Researcher: The target is a HIT domain-containing protein from Ciceribacter.

Target sequence: MPLSFDIRMKDVDLARMDVCESEHWLTRLHFNQSYLGRCLVIAKRVSDTSLATCTDDEYGDLRHVLQRYERVVGAAFRPARFNHTQLGNEWPQLHVHAIPRYDTPRQWKHYVIADTRYHQNPSPKPPPPVPLEEAYAIAAHLRALFAADGDTGRPSPP

Starting minibinder: MFRFARDLRDYLRELEYLIKKSRNRRIKRYAERIRRAYRISMRSATSPEEKRKAEKAFIKRMEKLILLALEDD

Modeller: All structures and outcomes here are computed, and none has been tested experimentally.

Researcher: The first candidate makes binder substitutions R3H, K21E and L70F. Leu70 rests against target Ile42, Trp91 and His95, Arg3 grazes target Glu21 and Lys44, and Lys21 has no lasting partner. What happens?

Modeller: Predicted binding is reduced, with no reliable placement, so the starting design remains the current lead. Phenylalanine may fit poorly at 70, though its effect isn't isolated.

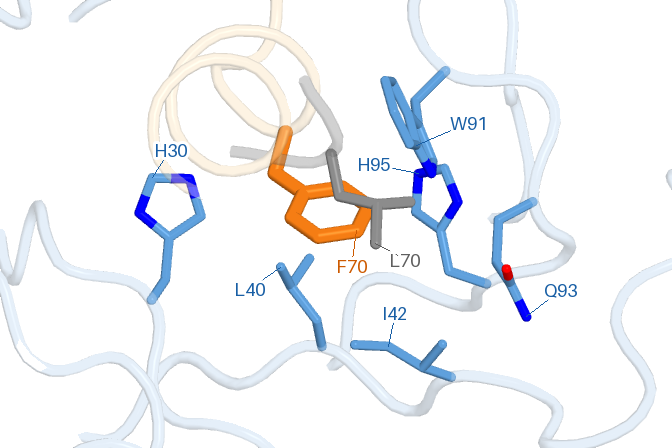
L70F near target Ile42, Trp91 and His95, with the old side chain gray, the new orange and target residues blue. Throughout, dashed lines are the polar contacts of just the one model drawn; the discussion ignores those that don't recur across predictions.

Researcher: What about F2M, L67M and D72E? Phe2 has no regular contact, Leu67 meets target Leu14 and Arg28, and Asp72 pairs with target Arg8.

Modeller: Computed binding goes up, making this the current lead. Met67 adds target Leu40, while Glu72 forms salt bridges with target Arg8 and Lys125 and touches Glu90. Longer reach may help both.

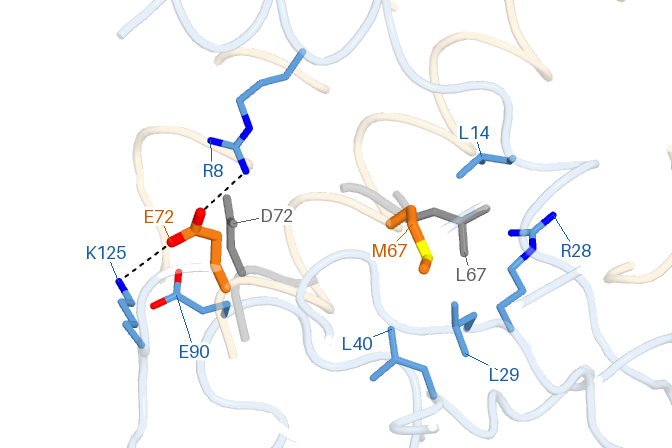
L67M and D72E among target Arg8, Leu14, Leu40 and Lys125.

Researcher: And R26M with K64F? Arg26 touches target Phe5; Lys64 lies against target Met9 and Leu14 and hydrogen-bonds to the Met9 and Val12 backbone.

Modeller: The pair is predicted to diminish binding, and the docking becomes uncertain. Phenylalanine cannot donate lysine's hydrogen bonds, a plausible cause.

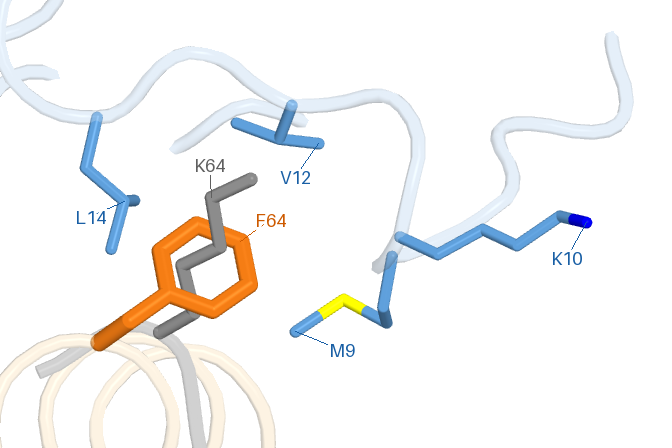
K64F beside target Met9, Val12 and Leu14.

Researcher: How about R3K and A69I? Arg3 forms salt bridges with target Asp18 and Glu21, and Ala69 touches target Trp91.

Modeller: Computed binding goes down, leaving no trustworthy arrangement. Lysine keeps the charge, so arginine's shape may matter, or isoleucine may crowd the tryptophan.

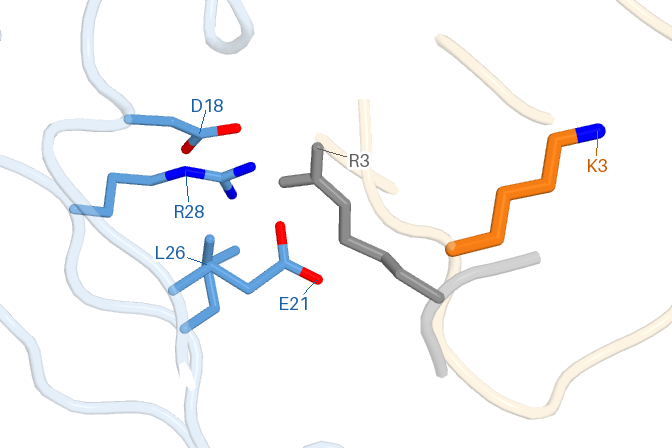
R3K near target Asp18, Glu21, Leu26 and Arg28.

Researcher: Next come L15R, K21I and I27M. Leu15 brushes target Trp91, Lys21 brushes target Pro92, and Ile27 contacts target Phe5 and Trp91.

Modeller: Predicted binding is reduced. Arg15 and Ile21 settle against those neighbours, but Met27 loses target Phe5. That loss, or a charge replacing leucine, may outweigh the gains.

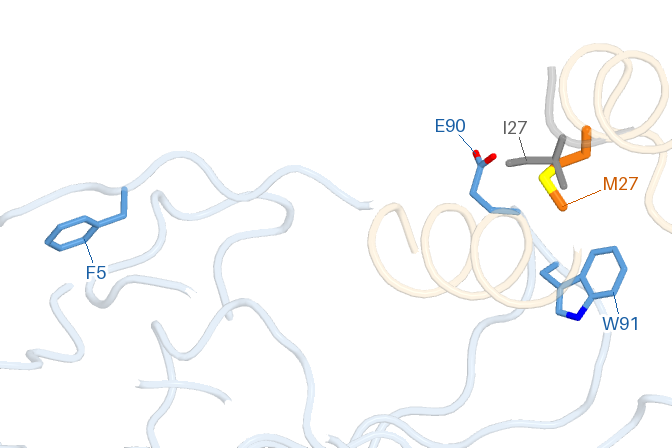
I27M with target Phe5, Glu90 and Trp91.

Researcher: What of K64L, A69F and L70A, in the third helix? Lys64 bonds to the target backbone, Ala69 meets target Trp91, and Leu70 meets target Ile42, Trp91 and His95.

Modeller: Computed binding falls sharply, and no dependable complex emerges. Lost hydrogen bonds, crowding at 69 and a cavity at 70 could all contribute.

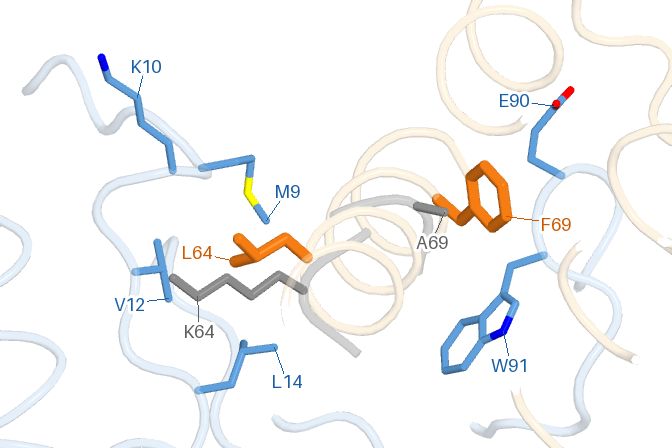
K64L and A69F near target Met9, Val12 and Trp91.

Researcher: And N24E, Y30F and L68Q? Asn24 hydrogen-bonds to target Glu90, Tyr30 touches target Phe5 and bonds to Asp6, and Leu68 contacts target Phe5, Arg8 and Met9.

Modeller: Predicted binding is greatly reduced, with the binder's position unresolved. Glu24 may repel target Glu90, while the other substitutions remove a hydroxyl and a nonpolar side chain.

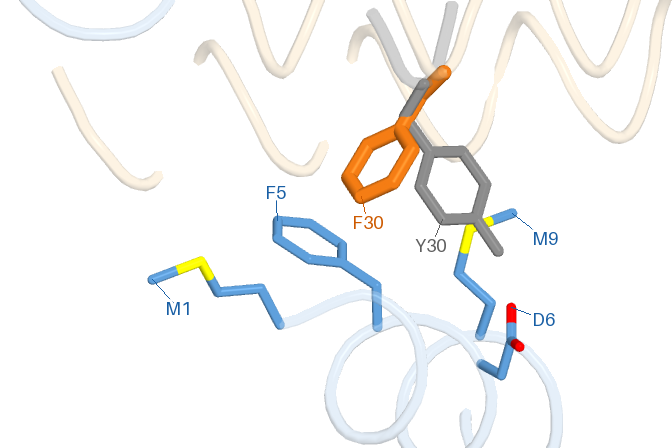
Y30F, overlaid on the earlier design's pose, near target Phe5, Asp6 and Met9.

Researcher: What do L70M and E71N do? Leu70 sits against target Ile42, Trp91 and His95, and Glu71 against target His30 and Phe31, bonding to the latter's backbone.

Modeller: They are predicted to boost binding and join the current lead. Met70 additionally reaches target Leu40 and Gln93, and Asn71 adds hydrogen bonds to target His30. Fuller packing, better polar pairing or both may be responsible.

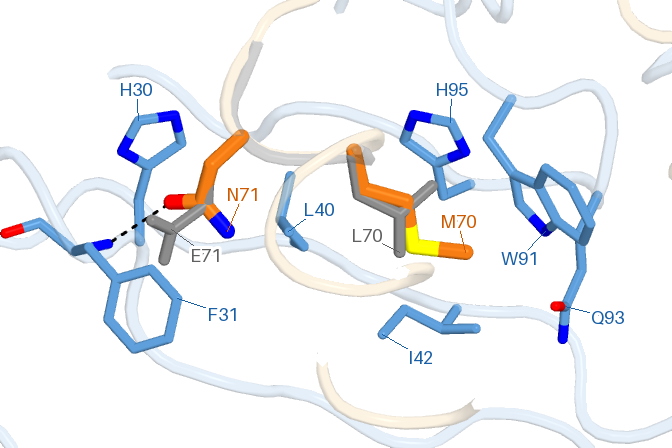
L70M and E71N among target His30, Phe31, Leu40 and Trp91.

Researcher: Then M67F and L68E? Met67 contacts target Leu14, Arg28, Phe31 and Leu40; Leu68 contacts target Phe5, Met9 and Phe31.

Modeller: Predicted binding is essentially unchanged, so neither is kept. Phe67 adds target Met9, Val12 and Met17, whereas Glu68 retains only Met9. Gain and loss may cancel.

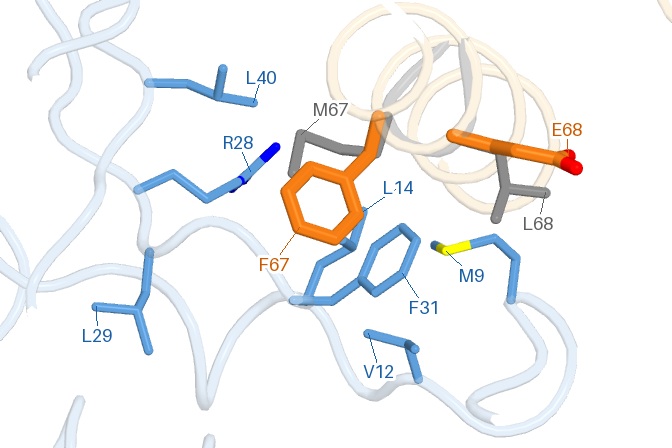
M67F and L68E near target Met9, Leu14 and Phe31.

Researcher: How do M1S, S22A and K60H fare? Met1 touches target Ile42, Ser22 bonds to target Glu90's backbone, and Lys60 has no stable partner.

Modeller: Predicted binding is improved, and this becomes the current lead. Ala22 only grazes target Glu90, and Ser1 and His60 make no lasting contact. However, the binder shifts, bringing its Arg6 to target Val46 and Gln93 and its Glu14 to target Trp91, so the benefit may be indirect.

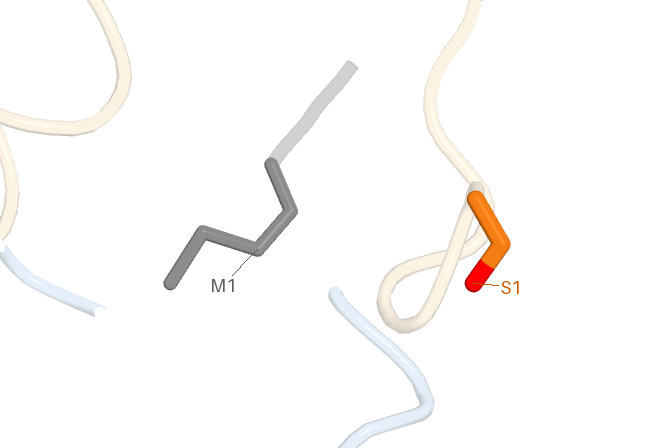
M1S, with the old binder overlaid on the new pose and no target residue near enough to draw.

Researcher: What about L68F, N71S and D73A? Leu68 touches target Met9 and Phe31. Asn71 hydrogen-bonds to target His30 and Phe31, and Asp73 to target His95 and the Gly88–Glu90 backbone.

Modeller: Computed binding stays about level, and the current lead stands. Phe68 adds target Arg8 and Val12, perhaps offsetting the hydrogen bonds lost partly at 71 and wholly at 73.

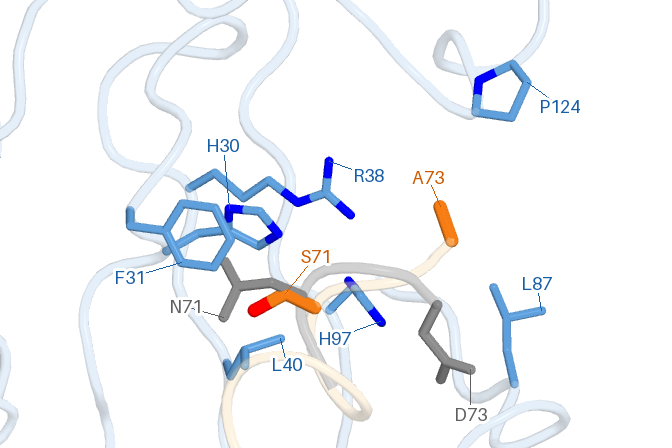
N71S and D73A near target His30, Phe31, Arg38 and Leu87.

Researcher: And E14P, A22S and M67H? Glu14 touches target Trp91, Ala22 skims target Glu90, and Met67 lies among target Leu14, Arg28, Phe31 and Leu40.

Modeller: Computed binding goes down, although Ser22 bonds to target Glu90 and His67 to target Leu29's backbone. Proline may distort the first helix, whose Tyr17 loses target Trp91 and Pro92.

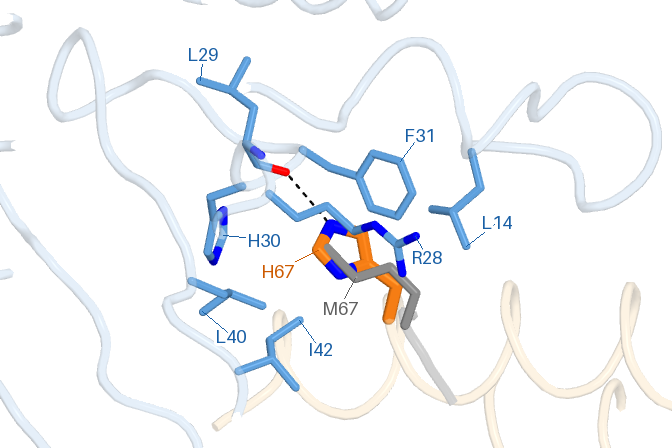
M67H among target Leu14, Arg28, Leu29 and Phe31.

Researcher: Suppose A22S accompanies F4L? Ala22 skims target Glu90, while Phe4, in the opening loop, spans target Leu26, Ile42, Ala43, Lys44 and Val46.

Modeller: Predicted binding is reduced. Leu4 keeps only target Lys44, suggesting this patch suits a broad ring. Ser22 may share the blame: again it bonds to target Glu90 while binder Arg23 loses its backbone bond there.

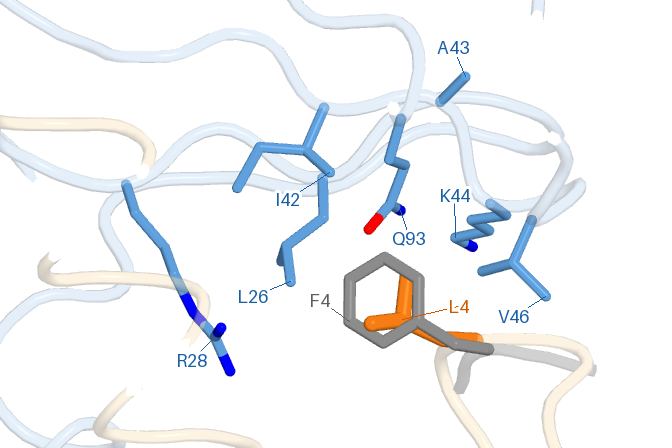
F4L beside target Leu26, Ile42, Lys44 and Val46.

Researcher: What follows from R6V, Y30N and K64V? Arg6 touches target Val46 and bonds to Gln93, Tyr30 meets target Met9, and Lys64 contacts target Met9, Val12 and Leu14, bonding to Val12's backbone.

Modeller: They are predicted to diminish binding greatly. The packing partners remain, but neither valine keeps its predecessor's hydrogen bond, which may account for part of the drop.

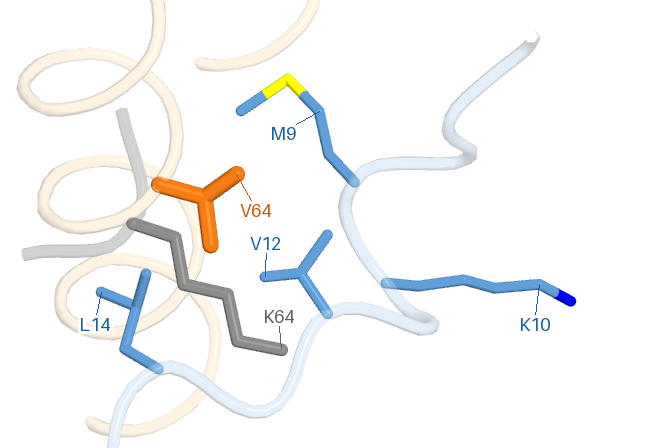
K64V near target Met9, Val12 and Leu14.

Researcher: And N24K, M70I and N71I? Asn24's backbone bonds to target Glu90, Met70 contacts target Leu40, Ile42, Trp91, Gln93 and His95, and Asn71 bonds to target His30 and Phe31.

Modeller: Computed binding declines. Lys24 keeps the backbone bond, but Ile70 loses target Ile42 and Gln93, and Ile71 makes no hydrogen bonds. Branched isoleucine may fit these sites less well.

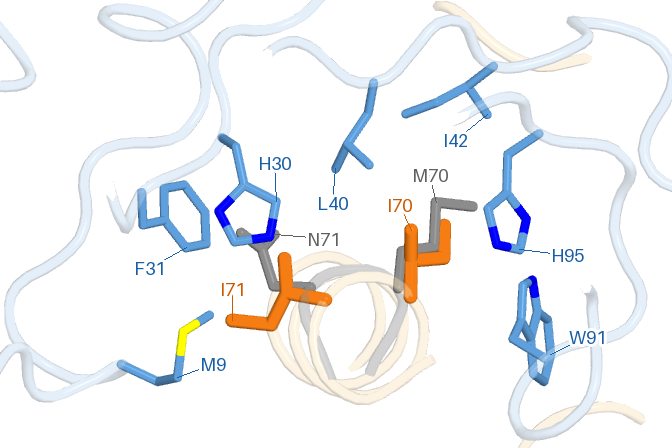
M70I and N71I among target His30, Phe31, Ile42 and Trp91.

Researcher: How about E14A and Y30L? Glu14 rests on target Trp91, and Tyr30, in the second helix, on target Met9.

Modeller: Predicted binding is improved, and both enter the current lead. Their partners stay the same, so their contacts don't explain it. Alanine and leucine both favor helices, which might help.

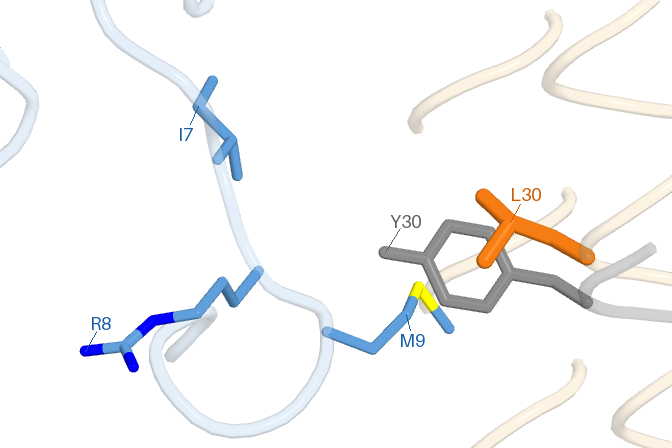
Y30L beside target Ile7, Arg8 and Met9.

Researcher: What of A5Y, L30D and K64R? Ala5 grazes target Val46, Leu30 meets target Met9, and Lys64 bonds to the backbone of target Met9 and Val12.

Modeller: Computed binding goes down. Tyr5 lies against target Val46 and Trp91, but Asp30 and Arg64 both lose target Met9, and binder Arg6 loses its partners. Those losses probably outweigh the gain.

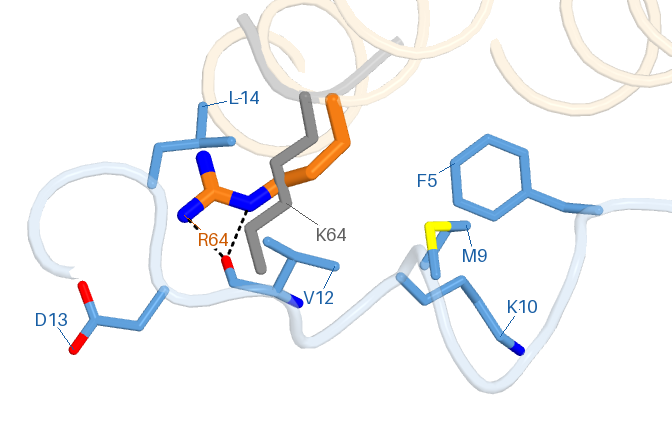
K64R near target Met9, Val12 and Leu14.

Researcher: Which design is best overall?

Modeller: The one carrying M1S, F2M, E14A, S22A, Y30L, K60H, L67M, L70M, E71N and D72E. Its predicted binding is greatly improved over the start, with a confidently modelled interface.

Final sequence: SMRFARDLRDYLRALEYLIKKARNRRIKRLAERIRRAYRISMRSATSPEEKRKAEKAFIHRMEKLIMLAMNED

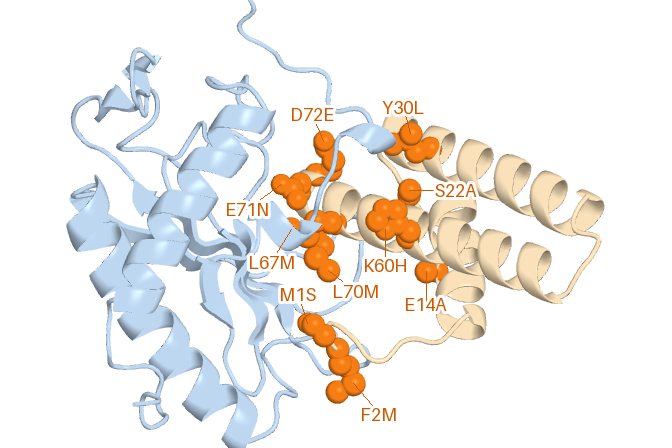
The final complex, with the target pale blue, the binder pale orange and side chains that differ from the start as orange spheres.

Researcher: What does this target want from a binder?

Modeller: Substitutions came in groups, so individual roles are inferred. The predictions favor a third helix with lysine at 64, donating hydrogen bonds to the backbone of target Met9 and Val12; flexible, nonpolar methionines at 67 and 70, against target Leu40 and Ile42; and a small polar residue such as asparagine at 71, facing target His30. Elsewhere they favor phenylalanine at 4, arginines at 3 and 6 for polar contacts, leucine at 30, and an intact first helix against target Trp91.

Position 68 appears more tolerant, as does 73 despite its hydrogen bonds. The predictions argue against replacing binder Lys64, or using phenylalanine, alanine or isoleucine at 70, small polar residues at 30, or proline at 14.